# A nanobody against a single-stranded DNA-binding protein

The surface covered by the binder lay on a single-stranded DNA-binding protein from Alphaproteobacteria. It consisted mostly of strands bearing hydrophobic and charged side chains, with part of a helix and some loop residues.

Target: MINFAKFEVIGNVGAIQASGNVTHLKIASNFRRKNGEEWVDDTNWNRVTIFNERYRKTIAERLRVGDLIFAEGTMRDTSYEREGETVFTTDQIVEKFGILSSNARAD

Starting nanobody: QLQLVESGGGLVQAGGSMRLSCAASGSIPVYVSGWHRQAPGKQRELVAAISEFVTYYDDSVKGRFTISRDNTKNTVYLQMNSLKVEDTAVYYCARWVLKDGVFIQYWGQGTQVTVSS

This is the structural model for those sequences.
């Protein structure tokens, strides 16, 4: 039995890459990490993949870098070899998408 | 149909605290809940949002505001601490639901929060 894993992200769009029948979004998520004895703010970039035609059309017409979005979907573990080590990674396939806020002004 | 009932607004002195509540009635699944605010002459801006696993805060309220939910009451809360005069606005509860394959937003009527110096 294969169990599906799900993901949710709320974050700001850092990059939009549309190619053929797929769109990728690079989403900034802020987090705190410990650096020595102090906590510092940092940013992870999470890539999500969109195949849904309606969402790809909405993204092309309305989404701008800096906008806040919600994305939810299926997370699949994959692996590959790097320098003799097995590296596990996760693909994030969007099933539900929405623009929560437009932070960008026309620039 | 989703109906939102907001409560908890009012007048508060700078540095004080206030808790907003937003109860929802209806059976439509809600994926994201949030709070917007609109100060006079400004556009409505998202202040905080919460989904099943993720929370979001605008930088202007990080560390001062906390969004939370009680799924048994279908209610979302905004705890506002260390309030500043610039937090004065009408606060709107928002819920994002899936309808006909599209996320749409439902709004409450808004509640005034006034922070006096």

All structures and binding effects described here came from computation, not experiment. Residues are numbered sequentially along each chain, without an antibody numbering scheme.

## Mutant 1

Aspartate was put in place of Gly101 in the binder's CDR3. The starting design had no reliable pose, so the glycine's contacts were unknown. With aspartate, the binder was predicted to bind more tightly, and the mutation was kept. Asp101 only grazed target Arg54, so charge attraction or a stiffer loop may have helped.

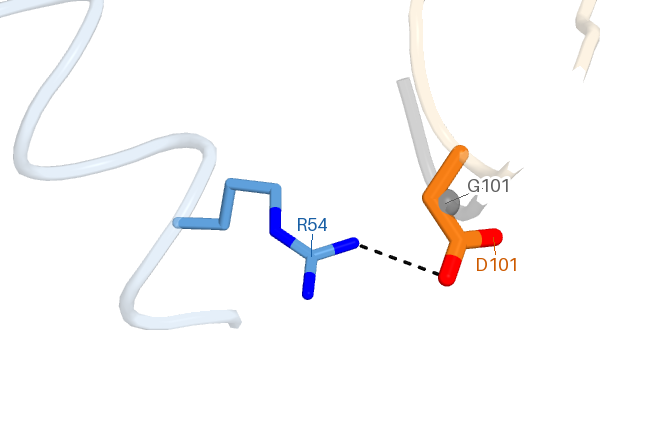
Aspartate in place of Gly101 near target Arg54, with the old side chain gray, the new orange and target residues blue. These views use one predicted model apiece and draw its polar contacts as dashes; a bond that most other predictions lack is treated as absent in the text.

## Mutant 2

CDR2 received threonine in place of Ser51 and tyrosine in place of Phe53. Ser51 had hydrogen-bonded to target Glu8 and touched target Phe70, while Phe53 lay against Glu8 and bonded to it through the backbone. The mutant engaged the target less strongly in the model than the best design so far. No reliable pose remained, and neither mutation could be blamed alone.

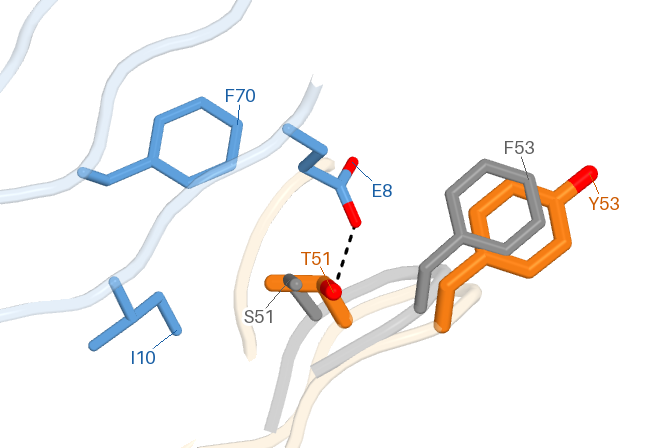
Threonine and tyrosine in place of Ser51 and Phe53, with target Glu8, Ile10 and Phe70.

## Mutant 3

Lysine was tried in place of Phe53, the neighbour of target Glu8. Neither this mutant nor the best design so far was the better predicted binder, and phenylalanine stayed. Lysine preserved the packing and backbone bond, suggesting that neither required a ring. Binder Phe103 also reached target Phe97.

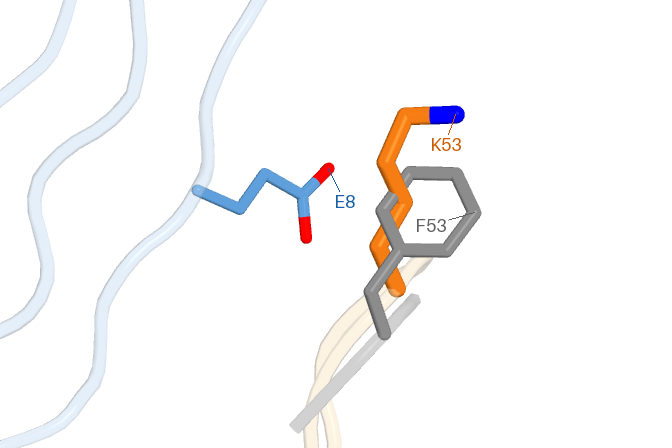
Lysine in place of Phe53, with target Glu8.

## Mutant 4

Serine stood in place of Val54, a CDR2 residue resting on target Glu8 and Ile10. The binder was predicted to match the best design so far, which was retained. Serine still touched Ile10 and hydrogen-bonded to Glu8 through backbone and side chain, perhaps only repaying the cost of displacing water.

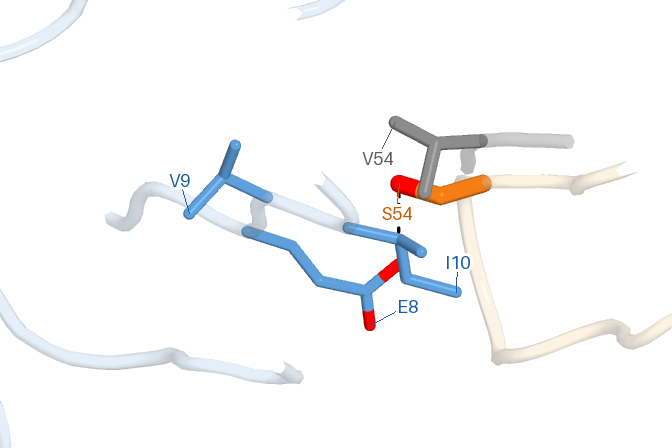
Serine in place of Val54, with target Glu8, Val9 and Ile10.

## Mutant 5

CDR3 received leucine in place of Trp96, which had leaned on target Leu100. With leucine, the binder was predicted to bind far less tightly. It lost its defined pose, suggesting that a smaller hydrophobic group could not replace the broad indole ring.

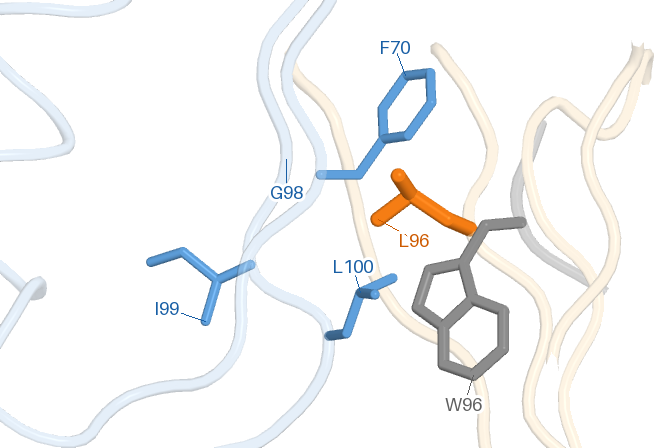
Leucine in place of Trp96, with target Phe70 and Leu100.

## Mutant 6

Aspartate went in place of Tyr56, which had covered target Ile10 and Leu68 from CDR2. The mutant's computed engagement was far weaker than that of the best design so far. No dependable pose emerged, probably because a short, charged side chain suited this hydrophobic patch poorly.

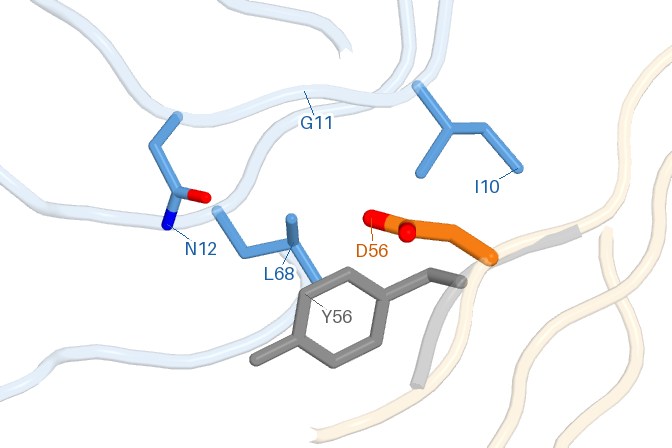
Aspartate in place of Tyr56, with target Ile10 and Leu68.

## Mutant 7

This mutant carried methionine in place of Val32 (CDR1) and aspartate in place of Glu52 (CDR2). Val32 had nestled against target Phe70 and Leu100, whereas Glu52 only brushed target Glu8. Of the two designs, the best so far was by far the better predicted binder. The mutant could not be placed reliably. Methionine may have crowded the interface, although its effect was not isolated.

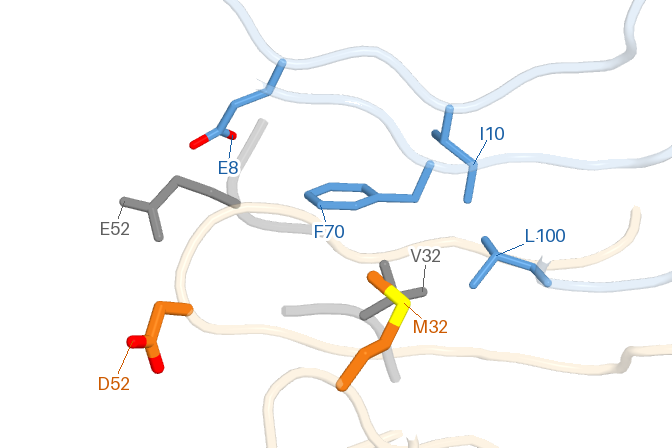
Methionine and aspartate in place of Val32 and Glu52, with target Glu8, Phe70 and Leu100.

## Mutant 8

Isoleucine in place of Val32 accompanied leucine in place of Phe103 (CDR3). Both old residues had touched target Phe70, with Val32 also meeting Leu100 and Phe103 meeting Gly98. The binder was predicted to fall far short of the best design so far. Its pose became uncertain, possibly through added bulk at 32, the lost ring at 103, or both.

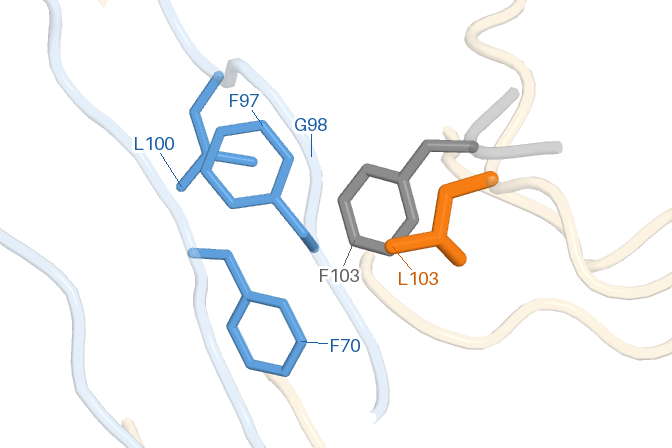
Leucine in place of Phe103, with target Phe70 and Gly98.

## Mutant 9

The binder took tyrosine in place of Ser51, the partner of target Glu8 and Phe70, and glutamine in place of Asp101, which had skimmed target Arg54. With these, it was predicted to bind far less tightly. No convincing pose survived, and either crowding at 51 or the lost charge could have been responsible.

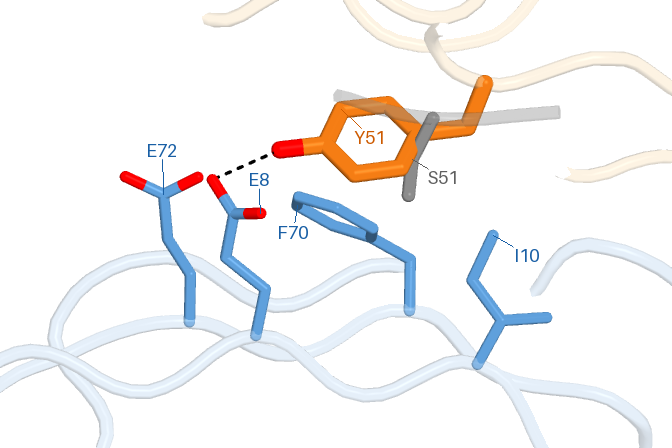
Tyrosine in place of Ser51, with target Glu8 and Phe70.

## Mutant 10

Leucine in place of Ser51 came with methionine in place of Trp96. The serine had met target Glu8 and Phe70, and the tryptophan target Leu100. The modelled mutant engaged the target far less strongly than the best design so far. It had no settled pose, and both mutations fell at positions already suspected of being sensitive to size.

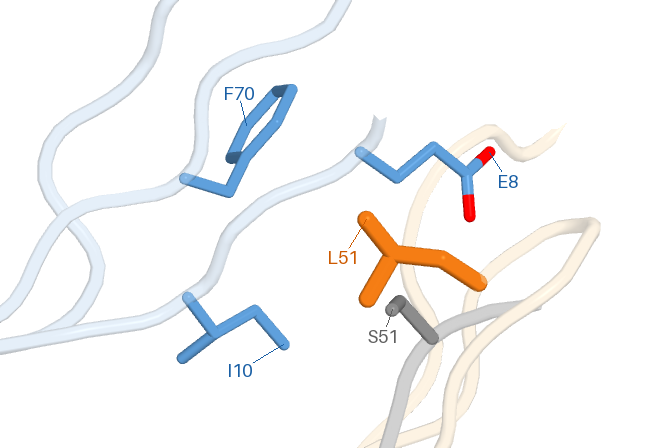
Leucine in place of Ser51, with target Glu8, Ile10 and Phe70.

## Mutant 11

Alanine went in place of Ser51, beside target Glu8 and Phe70, and tryptophan in place of Phe103, beside target Phe70 and Gly98. Compared with the best design so far, the mutant was much the better predicted binder, and both mutations were kept.

Ala51 gave up the hydrogen bond but touched Glu8 and Phe70. Trp103 retained the old contacts, reached target Ile99 and hydrogen-bonded to its backbone, while binder Val54 gained a backbone bond to Glu8. The larger ring with its NH donor plausibly helped, but alanine's share could not be separated.

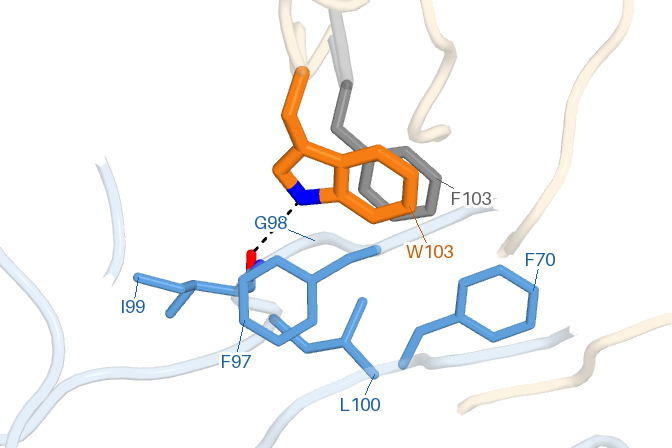
Tryptophan in place of Phe103, with target Phe70, Gly98 and Ile99.

## Mutant 12

Isoleucine in place of Tyr31 (CDR1) was paired with tyrosine in place of Phe53. Tyr31 had lain on target Phe70 and Lys96, and Phe53 on target Glu8. The binder was predicted to outbind the best design so far, and both mutations were carried forward.

Ile31 touched only Phe70, and Tyr53 preserved the Glu8 contacts. In CDR3, Asp100 gained a backbone hydrogen bond to target Arg54, and Asp101 bonded to target Asn52 and Tyr55, so the benefit may have been indirect. Tolerance of Tyr53 here also cast suspicion on the threonine in mutant 2.

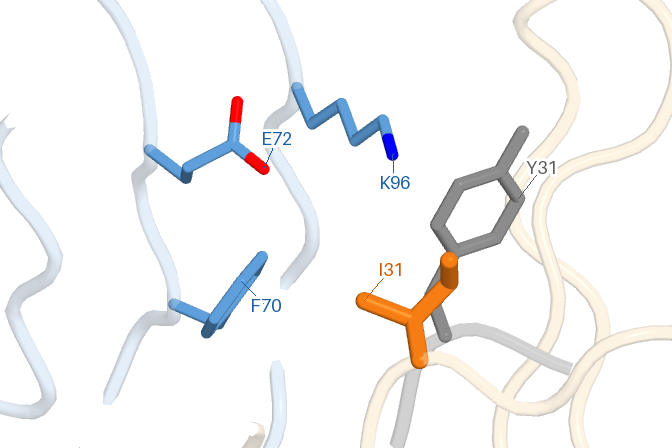
Isoleucine in place of Tyr31, with target Phe70 and Lys96.

## Mutant 13

Leucine was put in place of Trp103, which by then spanned target Phe70, Phe97, Gly98 and Ile99. With leucine, the binder was predicted to bind less tightly. Leucine reached only Phe97 and Gly98, forfeiting the Ile99 hydrogen bond. Binder Asp101 traded its hold on target Asn52 and Tyr55 for a backbone bond to Tyr55. The indole therefore seemed both to supply contacts and to position the loop.

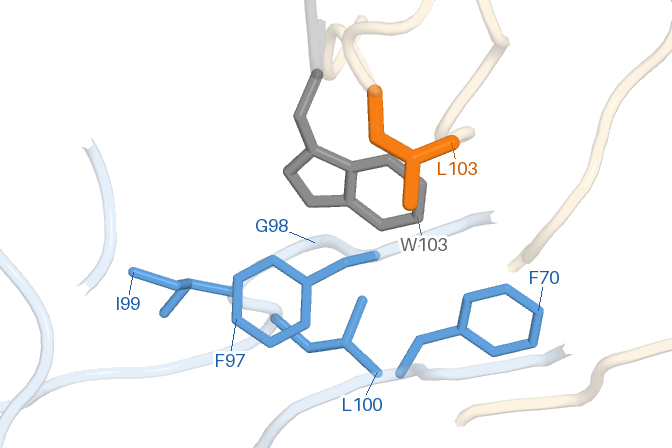
Leucine in place of Trp103, with target Phe70, Phe97, Gly98 and Ile99.

## Mutant 14

Asparagine stood in place of Asp100, which had a backbone bond to target Arg54. The mutant was computed to engage the target as strongly as the best design so far, and was not adopted. The bond persisted, suggesting that this charge mattered little.

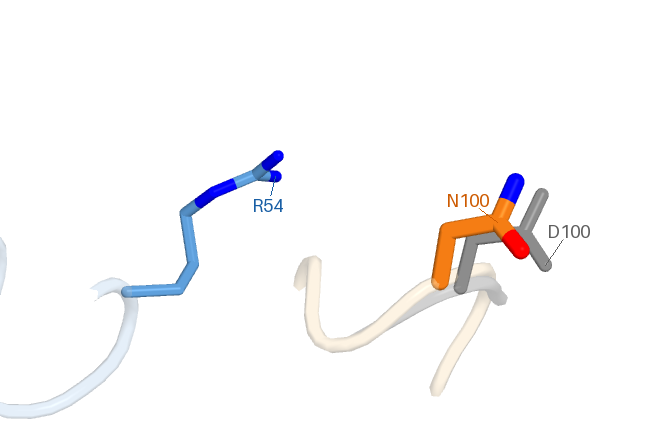
Asparagine in place of Asp100, with target Arg54.

## Mutant 15

Phenylalanine went in place of Tyr56, over target Ile10 and Leu68. Predicted binding favored neither this mutant nor the best design so far, and tyrosine stayed. Both contacts remained, implying, together with mutant 6, that the ring mattered more than the hydroxyl.

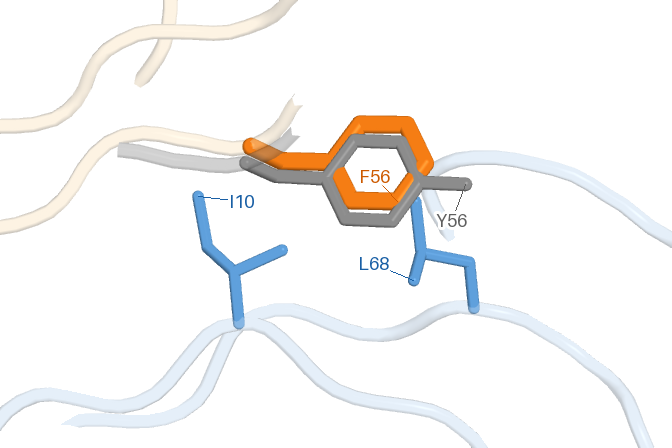
Phenylalanine in place of Tyr56, with target Ile10 and Leu68.

## Mutant 16

CDR3 received lysine in place of Trp96 and tyrosine in place of Asp101. Trp96 had touched target Leu100, while Asp101 bonded to target Asn52 and Tyr55 and rested against Arg54. The binder was predicted to underperform the best design so far.

Lysine still reached Leu100, and tyrosine touched the aspartate's partners without hydrogen bonds. Binder Ile31 gained target Lys96, and Trp103 shifted its packing from target Ile99 to Leu100. The lost bonds, the lost ring at 96, or both could have explained the decline.

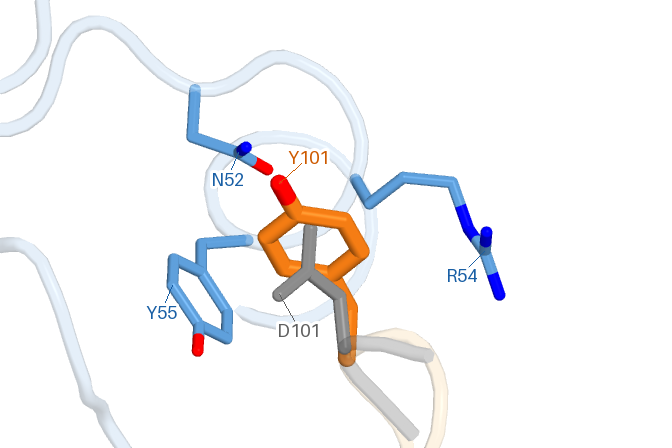
Tyrosine in place of Asp101, with target Asn52, Arg54 and Tyr55.

## Mutant 17

Alanine was tried in place of Val54, which had contacted target Glu8 and Ile10. With alanine, the binder was predicted to bind about as tightly, and valine was retained. The packing and the backbone bond to Glu8 survived, suggesting, as serine had, that little bulk was needed.

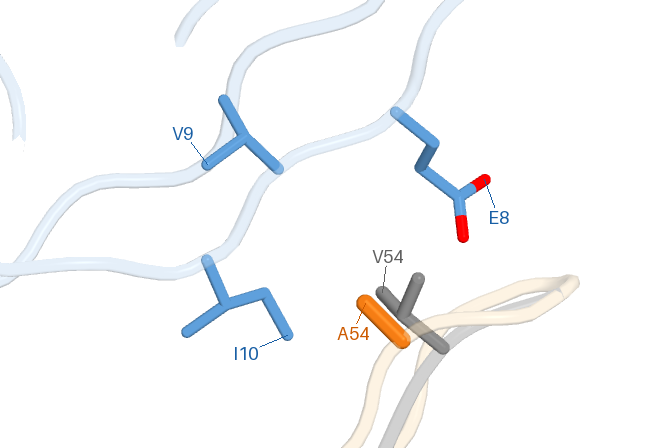
Alanine in place of Val54, with target Glu8, Val9 and Ile10.

## What the target asked of a binder

Mutant 12 was the best design overall, with a confidently modelled interface and far better predicted binding than the start. It carried the new residues Ile31, Ala51, Tyr53, Asp101 and Trp103.

Final nanobody: QLQLVESGGGLVQAGGSMRLSCAASGSIPVIVSGWHRQAPGKQRELVAAIAEYVTYYDDSVKGRFTISRDNTKNTVYLQMNSLKVEDTAVYYCARWVLKDDVWIQYWGQGTQVTVSS

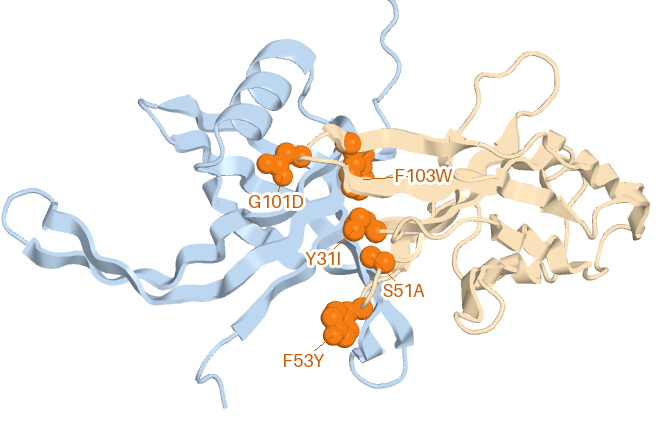
The final complex, with the target pale blue, the binder pale orange and side chains differing from the start as orange spheres.

The predictions favored hydrophobic cover for the target's strands: tryptophan at binder position 96 against Leu100, tryptophan at 103 against Phe70 and the Ile99 backbone, and an aromatic ring at 56 over Ile10 and Leu68. They also favored aspartate at 101, facing target Asn52, Arg54 and Tyr55. On the evidence of paired mutations only, they preferred a very small residue at 51, valine at 32 and isoleucine at 31, all beside target Phe70.

Binder positions 53, 54 and 100, which made backbone bonds to target Glu8 or Arg54, tolerated other side chains. The changes to avoid, by these predictions, were shrinking either tryptophan, putting aspartate at 56 and, less certainly, enlarging residue 32 or 51 or replacing Asp101.